A tryptophan on one of the target's helices was the most distinctive residue of this site, a broad aromatic ring on a surface rich in glutamates and arginines. The target was a bacterial DUF2488 domain-containing protein, and the binder was an antibody Fv.

Target sequence: MTTYHYVLASQKFLLEEEPFQEVLEERYRYYKEHNQEIDFWLVKQPAFLEAPSLQSVKEKCPQPAVAVISTNVNFINWLKLRLEYVLTGSFDAPSEEISDPLASLESVNSDQ

Starting heavy and light variable domains: VH: QITLKESGPTLVKPTQTLTLTCTFSGFSLSARLVGVSWIRQPPGKALEWLASIDRRDRKSYNPSLKSRLTVTKDTSKNQVVLTMTNMDPVDTATYYCARVDRYILDYWGQGTLVTVSS VL: DIQMTQSPSSLSTSVGDRVTITCRASQDIEFPLAWYQQKPGKAPKLLIYDASTLHSGVASRFSGSGSGTDFTFTISSLQPEDVATYFCQQNFSRHYTFGQGTKLEIK

Backbone model:
């Protein structure tokens, strides 16, 4: 069981309206330069929002949703401070409500 | 060559609204990860960030001053404008604009001293 | 807001000496930390960003190190033209904050 932290917003806000790709490029460059393993993931329509305990969070987020999920709370704080109008929180997984912290309700094409 | 220059009144009275214009050259606000910030420095004191604006018109403000500040841009004129309402003698400072490049304040204007007194 | 605390507040030393200035953040900011030089009556000039990366055109005698909460700025051999006030600044947050400055003088 591991604690996961997230930034959550609608796909329209995060992927279309915010300079999110530009924000993440800065972070990827830093990780590459410092040989850090990736500890954050972008997940469209994240399955963890279907947990009964997270219903109130899901209701606050316009759909379809997207999350950036990480085990690094400092990275999530960094994102919150750069994005400003996002929801944040945490959950433990695997658990009865959440078996895969990174599962998406969309199809994932591994061939691509 | 990247340059920025602040312009506006050098003397304002208490309660008046200050409007400052940053005019820059050698870069465009249409470029990726580029923005402009306003920073002030009271005489003999530390720098204080006021506001920023980027190419996508995303604005941020110092929380302690947010109700008094407005930042806007005109990309075609290479200008950013700061408005600060209800000026007080404690707001006397040199006001700078600076380029933000990938969140770094890499080039600064020379600054303009604004004095607030009756 | 993230507070930045510099030490010492002033420093007087000789040409050729090694100068060290420290900056501490009130929370872990990882690496987005810049150092500026400000001469009297002038705007700040960026020297170092991301804690240790020299800005273009900056002399190699300037260096920076550190991560997390504790950062160090060094001048390996002080030159007369280095008389200035030096500031650290965090850009971990979009709400930038600055250290209070360190005034450097020559004996």
């Amino acid at each position: 069981m591991t604690t996961y932290h997230y930034v959550l917003a609608s796909q329209k806000f995060l992927l279309e309206e915010e300079p999110f790709q530009e924000v993440l490029e800065e972070r990827y460059r830093y990780y590459k330069e410092h040989n850090q393993e990736i500890d954050f993931w972008l997940v469209k329509q994240p399955a963890f929002l279907e947990a009964p305990s997270l219903q109130s969070v899901k209701e606050k987020c316009p759909q379809p949703a997207v999350a950036v999920i990480s085990t690094n709370v400092n990275f999530i704080n960094w994102l919150k401070l750069r994005l400003e109008y996002v929801l944040t929180g945490s959950f433990d997984a695997p658990s009865e409500e959440i078996s895969d912290p990174l599962a998406s309700l969309e199809s994932v094409n591994s061939d691509q | 060559q990247i340059t920025l220059k602040e312009s506006g009144p050098t003397l304002v009275k208490p309660t008046q609204t200050l409007t400052l214009t940053c005019t820059f050259s050698g870069f465009s606000l249409s470029a990726r990860l580029v923005g402009v910030s306003w920073i002030r420095q009271p005489p003999g004191k530390a720098l204080e960030w006021l506001a920023s604006i980027d190419r996508r018109d995303r604005k941020s403000y110092n929380p302690s001053l947010k109700s008094r500040l407005t930042v806007t841009k005109d990309t075609s004129k290479n200008q950013v404008v700061l408005t600060m309402t209800n000026m007080d003698p404690v707001d006397t400072a040199t006001y700078y604009c600076a380029r933000v490049d990938r969140y770094i304040l890499d080039y600064w204007g020379q600054g303009t001293l604004v004095t607030v007194s009756s | 807001d993230i507070q930045m605390t510099q030490s010492p507040s002033s420093l007087s030393t000789s040409v050729g000496d090694r100068v060290t200035i420290t900056c501490r953040a009130s929370q872990d900011i990882e690496f987005p930390l810049a150092w500026y030089q400000q001469k009297p009556g002038k705007a700040p000039k960026l020297l170092i960003y991301d804690a240790s990366t020299l800005h273009s055109g900056v002399a190699s005698r300037f260096s920076g190190s550190g991560s997390g909460t504790d950062f160090t700025f060094t001048i390996s051999s002080l030159q007369p033209e280095d008389v200035a006030t030096y500031f650290c600044q965090q850009n971990f947050s979009r709400h930038y904050t600055f250290g209070q400055g360190t005034k450097l003088e020559i004996k």

Every complex described here was modelled, and every binding outcome was predicted from those models rather than measured. Binder residues are marked heavy or light, and numbering runs sequentially along each chain instead of following an antibody scheme. In each step, a script made two edits to the current lead, the best design up to that point.

## Step 1: heavy 60 and 102

With heavy S60→Y in CDR-H2 and heavy R102→S in CDR-H3, the variant was predicted to bind more weakly than the starting design. One edit added an aromatic ring and the other removed a positive charge. Neither design could be placed reliably on the target, so no contact explained the difference, and the start remained the current lead.

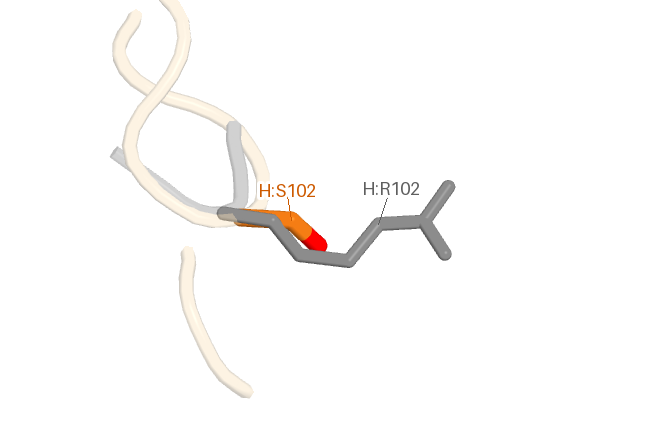
Heavy R102→S with the old binder laid onto the new pose, the old side chain gray and the new one orange; target residues, blue in the close-ups, are too distant to appear here. In every panel, a dashed line is a polar contact in that particular model; some don't hold up in repeat predictions, and the text doesn't count them.

## Step 2: heavy 33 and light 92

Heavy L33→V in CDR-H1 and light F92→E in CDR-L3 gave a design predicted to bind more weakly, and both were dropped. Each reduced the hydrophobic surface of its loop, a possible cost that could not be checked because the binding geometry stayed uncertain.

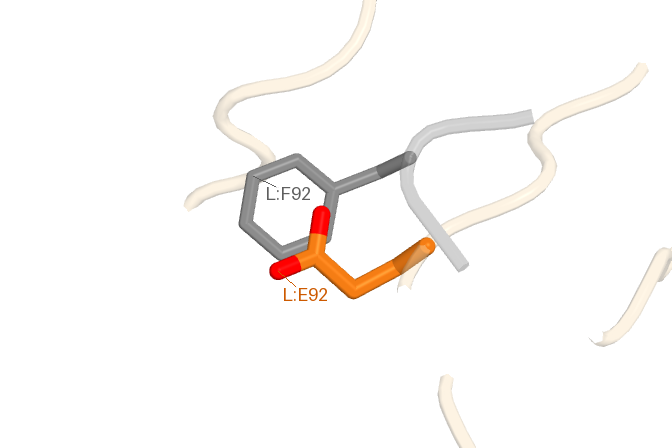
Light F92→E with the old binder laid onto the new pose and no target residue near enough to draw.

## Step 3: light 31 and 94

The pair light F31→R in CDR-L1 and light R94→S in CDR-L3 was predicted to bind more weakly and was set aside. In effect, a positive charge moved between loops and an aromatic ring was lost. There was no dependable pose in which to trace the consequences.

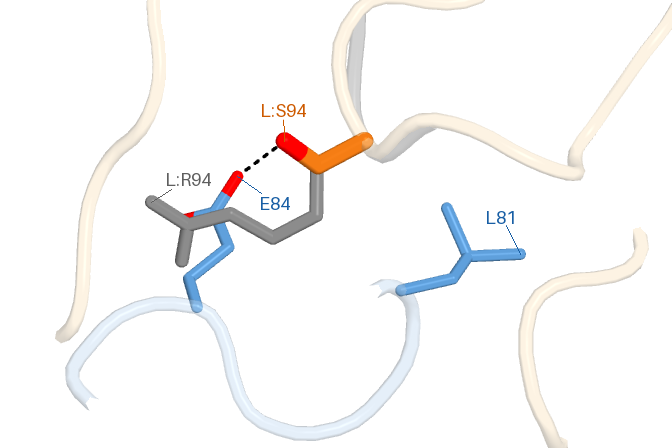
Light R94→S near target L81 and E84, with the old binder laid onto the new pose.

## Step 4: heavy 56 and light 31

After heavy R56→H in CDR-H2 and light F31→L, the Fv was predicted to bind more weakly, so the start was retained. Leucine kept light 31 hydrophobic without the flat ring, while histidine gave up arginine's reach and most of its charge. The docking was too uncertain to say which mattered.

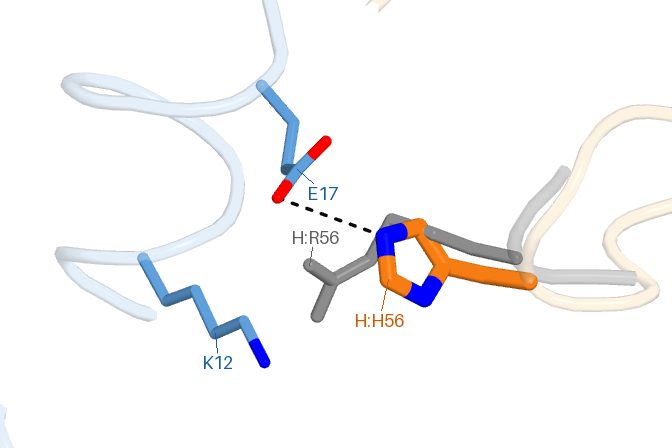
Heavy R56→H near target K12 and E17, with the old binder laid onto the new pose.

## Step 5: light 92 and 93

Light F92→T and light S93→T, neighbours in CDR-L3, left predicted binding about the same and were not kept. Two small, branched, polar side chains did nothing to settle where the Fv sat on the target.

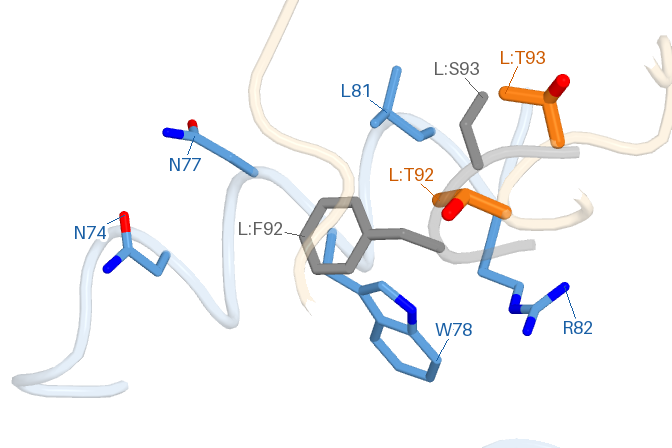
Light F92→T and light S93→T with target N74, N77, W78, L81 and R82.

## Step 6: light 30 and 32

Carrying light E30→D and light P32→H in CDR-L1, the design was predicted to bind more tightly and became the current lead. For the first time, the Fv took a well-defined position. Light D30 formed a salt bridge with target R27, and light H32 lay against target W78.

Histidine offers a flat ring that suits tryptophan, and removing proline also frees the backbone, so either effect may have helped seat the loop. The contributions of the two edits were not separated.

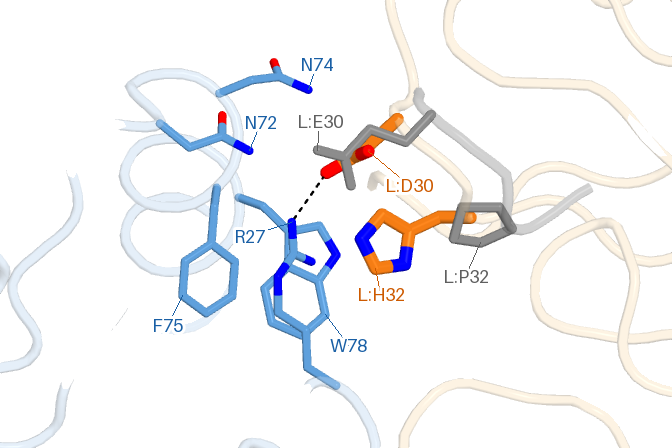
Light E30→D and light P32→H with target R27, N72, N74, F75 and W78.

## Step 7: heavy 32 and light 30

Heavy R32→N in CDR-H1, together with the reversal light D30→E, was predicted to bind more tightly, and both edits were carried forward. Heavy R32 had touched target P19 and paired with the charge of target E22; the shorter asparagine rested on E22 and hydrogen-bonded to it. Light E30 kept the bridge to target R27 and added a hydrogen bond to target N74, plausibly through its extra reach.

The pose also shifted. Light H32 gained a hydrogen bond to target R82, and light S93 and R94 met target L81, the latter backbone to backbone. Heavy L33, heavy Y103 and light F31 each gave up some packing, so the gain may have reflected the whole rearrangement.

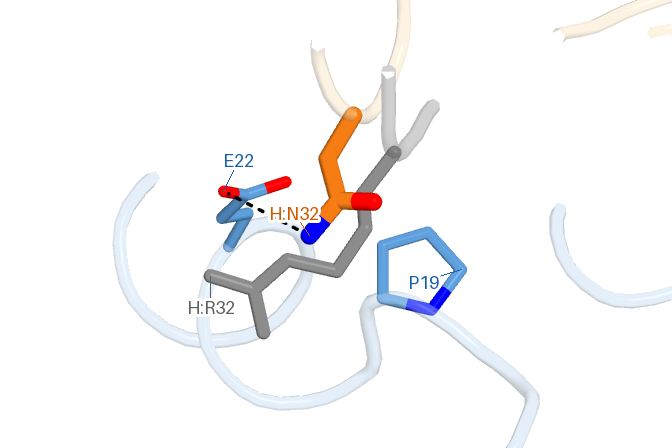
Heavy R32→N beside target P19 and E22.

## Step 8: heavy 32 and light 93

The variant with heavy N32→H and light S93→A was predicted to bind far more weakly and was discarded. Histidine made the same hydrogen bond and packing with target E22 as asparagine had, and alanine touched target L81 just as serine had. The contacts did not account for so large a loss.

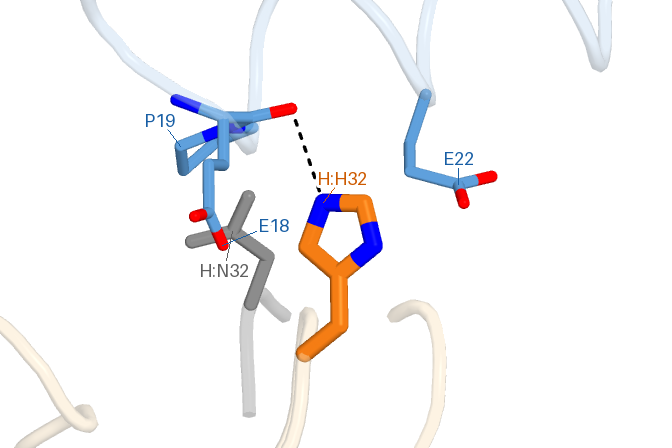
Heavy N32→H beside target E18, P19 and E22.

## Step 9: heavy 58 and 103

Heavy R58→K in CDR-H2 and heavy Y103→R in CDR-H3 produced an Fv predicted to bind much more weakly, and neither was kept. In the current lead, heavy R58 formed a salt bridge with target E18 and heavy Y103 lay against target R82. The variant had no reliable pose at all. Placing an arginine beside target R82 may have caused repulsion, although lysine's shorter reach could also have contributed.

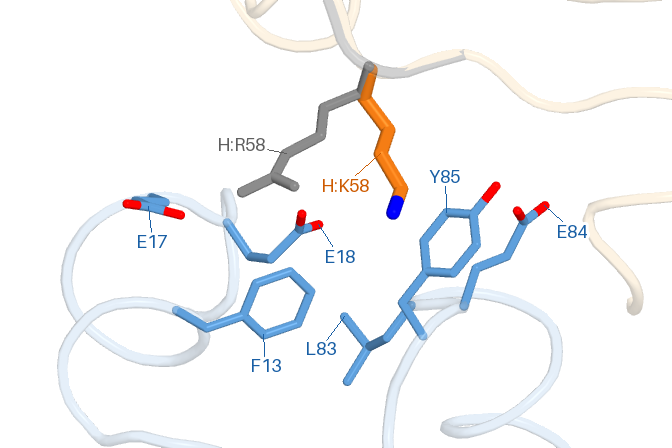
Heavy R58→K with the variant laid onto the earlier design's pose, near target residues including E17, E18, L83 and E84.

## Step 10: heavy 55 and light 94

With heavy R55→W in CDR-H2 and light R94→V, the Fv was predicted to bind more tightly and took over as the current lead. Heavy R55 had lacked a consistent partner, whereas tryptophan settled against target P19, and aromatic faces generally suit proline rings. Light V94 still touched target R82 but lost the arginine's salt bridge to target E84 and its backbone hydrogen bond with target L81.

As the pose moved, heavy L33 regained target V23 and heavy R56 formed a salt bridge with target E18. Heavy N32 left target E22, and light H32 lost its hydrogen bond to target R82. The new heavy-chain contacts may have outweighed those losses.

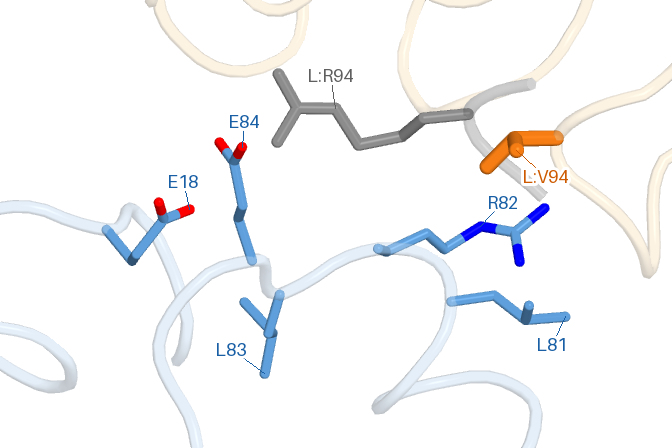
Light R94→V with target E18, L81, R82, L83 and E84.

## Step 11: heavy 60 and light 52

Heavy S60→D and light S52→D, the latter in CDR-L2, yielded a design predicted to bind more tightly, and both were adopted. Light S52 had only grazed target H34, while aspartate, a longer side chain and a good acceptor, hydrogen-bonded to it.

Heavy 60 had no lasting contact with the target before or after. Nearby, however, heavy R58 switched its salt bridge from target E18 to E84 and bonded to the backbone of target L81. An indirect contribution from heavy D60 therefore remained possible.

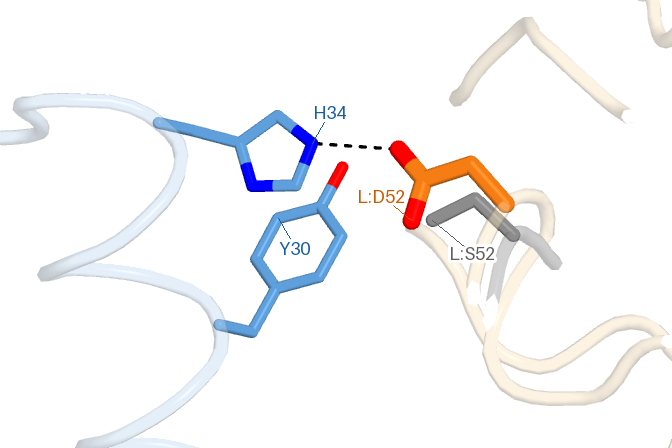
Light S52→D beside target Y30 and H34.

## Step 12: heavy 103 and light 53

The combination of heavy Y103→Q and light T53→Q in CDR-L2 was predicted to bind about as tightly as the current lead, which stayed in place. Heavy Q103 held on to target R82 but lost the tyrosine's contact with target W78. Light Q53 still leaned on target R29, with its hydrogen bond now going to target E33 instead. Elsewhere, heavy N32 and light D28 gained contacts and light V94 lost one, and the exchanges appeared to cancel.

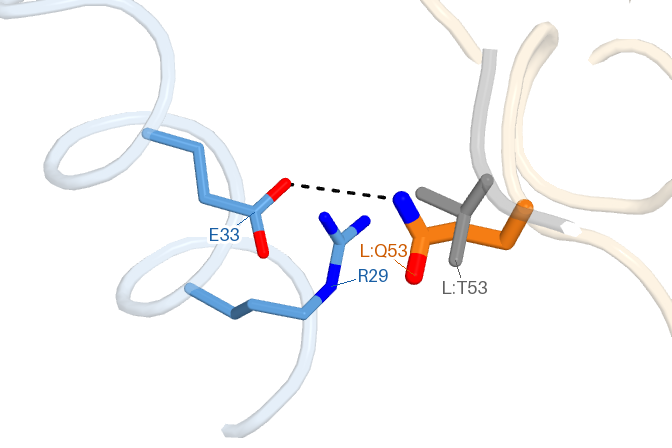
Light T53→Q beside target R29 and E33.

## Step 13: light 32 and 52

Given light H32→F and light D52→F, the Fv was predicted to bind far more weakly, and the pair was rejected. Light F32 kept target W78 and also reached target R27 and Y30, while light F52 replaced the hydrogen bond to target H34 with simple packing. Meanwhile, light E30 lost its bond to target N72 and light F31 came off target R27. The added hydrophobic contact seemed a poor trade for polar bonds and the existing fit of CDR-L1.

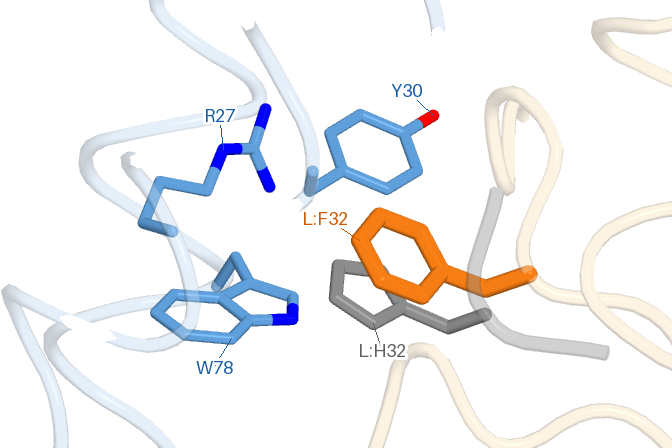
Light H32→F with target R27, Y30 and W78.

## Step 14: heavy 33 and light 53

Heavy L33→I with light T53→R was predicted to bind much more weakly and went no further. Leucine had spanned target P19, E22 and V23, but isoleucine, which branches closer to the backbone, reached only P19. Light R53 gained a salt bridge to target E33, yet put a positive charge beside target R29, where threonine had made a hydrogen bond.

Light D52 also ended up near the like charge of target E33, and heavy R58 lost its bridge to target E84. Repulsion and poorer packing probably outweighed the new contacts.

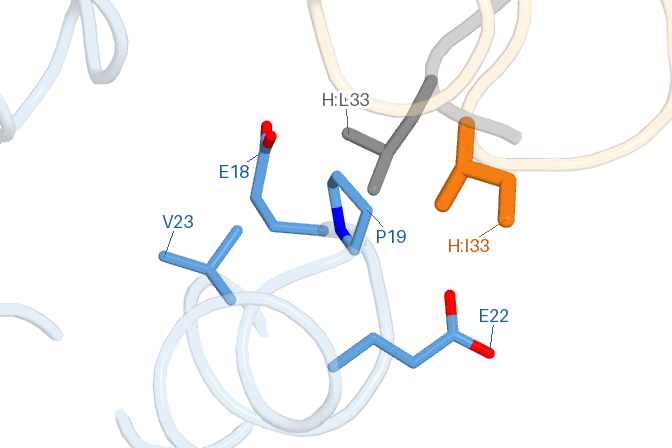
Heavy L33→I with target E18, P19, E22 and V23.

## Step 15: position 32 of both chains

A design bearing heavy N32→A and light H32→F was predicted to bind far more weakly, leaving the current lead unchanged. Heavy 32 still touched target P19, and light 32 still touched target W78. The only contact lost was between light V94 and target R82, which hardly explained the size of the drop.

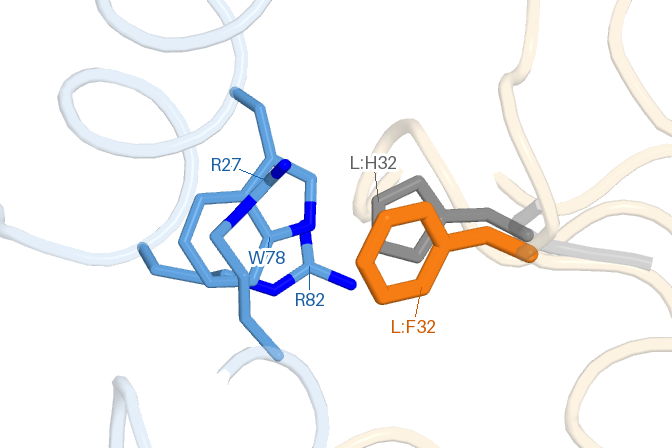
Light H32→F with target R27, W78 and R82.

## Step 16: heavy 103 and light 50

Predicted binding was essentially unchanged by heavy Y103→E and light D50→V in CDR-L2, so neither was adopted. Heavy E103 exchanged packing on target W78 for a salt bridge with target R82. Light D50 had been attracted to target R29 while sitting close to the like charge of target E26; valine gave up both and merely brushed target Y30. Heavy R102 then paired with target E26, and light D28 came against target N74. Gains and losses apparently balanced.

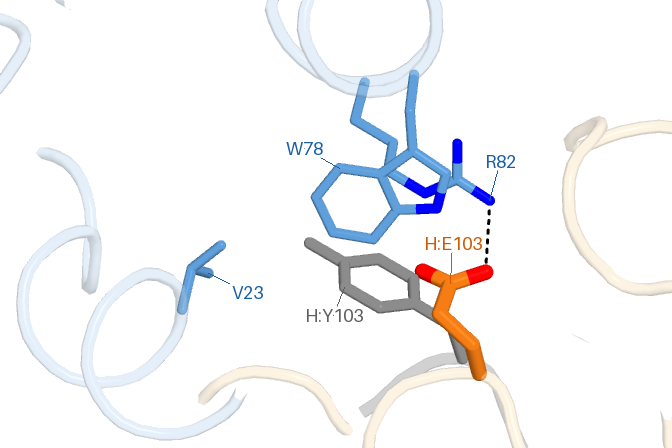
Heavy Y103→E with target V23, W78 and R82.

## Step 17: heavy 32 and light 92

After heavy N32→E and light F92→V, the variant was predicted to bind much more weakly and was dropped. Heavy E32 lost the contact with target P19, perhaps because the acidic target residues E18 and E22 lay nearby. Light V92 kept target W78 and the backbone hydrogen bond to target R82, but no longer covered target N74 and L81 as the larger phenylalanine had. Either loss could have been responsible.

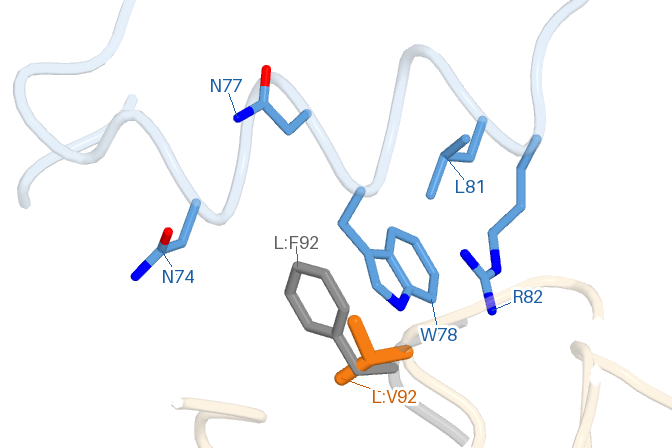
Light F92→V with target N74, N77, W78, L81 and R82.

## Step 18: light 32 and 93

Light H32→F and light S93→Y made a design predicted to bind more weakly, and it was not kept. Light F32 touched target R27 as well as W78, and tyrosine lay against target L81, which serine had scarcely reached. However, light F92 lost that same leucine, heavy Y103 lost target W78, and light E30 drew away from target N74. The bulkier rings seemed to gain their contacts at the expense of established ones.

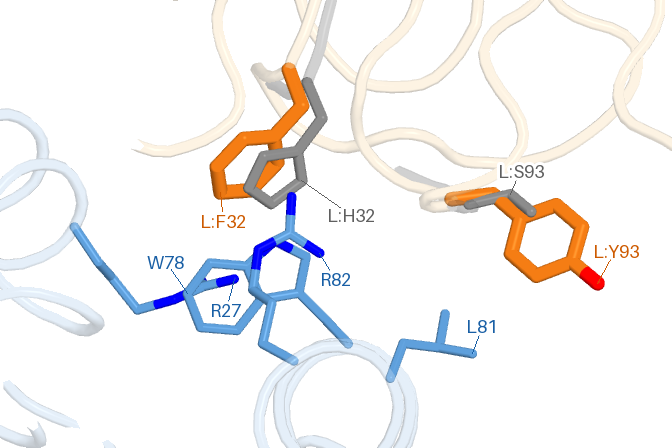
Light H32→F and light S93→Y with target R27, W78, L81 and R82.

## The resulting design

The best design overall was the one from step 11, which had a confidently modelled interface and was predicted to bind far more tightly than the start. It carried heavy R32→N, R55→W and S60→D, and light P32→H, S52→D and R94→V. Light 30 had returned to its original glutamate.

Final sequences: VH: QITLKESGPTLVKPTQTLTLTCTFSGFSLSANLVGVSWIRQPPGKALEWLASIDWRDRKDYNPSLKSRLTVTKDTSKNQVVLTMTNMDPVDTATYYCARVDRYILDYWGQGTLVTVSS VL: DIQMTQSPSSLSTSVGDRVTITCRASQDIEFHLAWYQQKPGKAPKLLIYDADTLHSGVASRFSGSGSGTDFTFTISSLQPEDVATYFCQQNFSVHYTFGQGTKLEIK

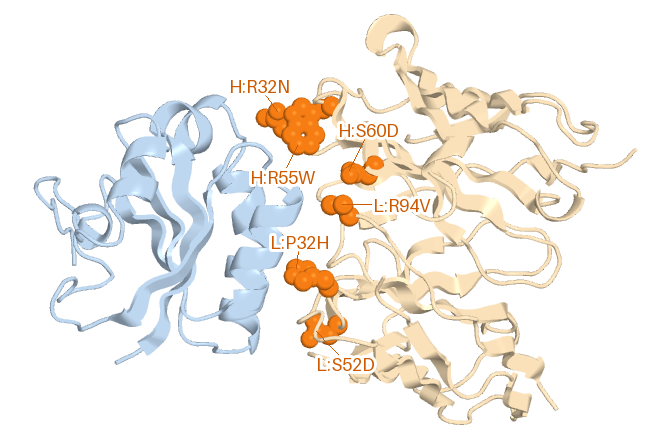
The whole final complex, with the target pale blue, the binder pale orange and the side chains that differ from the start as orange spheres.

## What the predictions favored

Because edits came in pairs, preferences at single positions remained inferences. At the centre, the predictions favored rings around target W78, supplied by light H32, light F92 and heavy Y103, with the backbone of light N91 and F92 hydrogen-bonding to target R82. Heavy 103 appeared negotiable, since designs with glutamine or glutamate there held level. A second patch, around target P19, suited aromatic heavy W55, leucine at heavy 33 and a small neutral amide at heavy 32.

Around these patches, the favored design matched the target's charges. Heavy R56, R58 and R102 met target E18, E84 and E25, respectively, while light E30 and D50 met target R27 and R29. Short polar side chains at light D52 and T53 hydrogen-bonded to target H34 and R29.

The predictions disfavored designs that put arginine next to target R29 or R82, replaced heavy N32 with histidine, alanine or glutamate, or trimmed the packing of heavy L33 or light F92 in the settled pose. Extra hydrophobic bulk was no dependable remedy: every design with phenylalanine in place of light H32 was predicted to bind more weakly, even when that ring touched more of the target.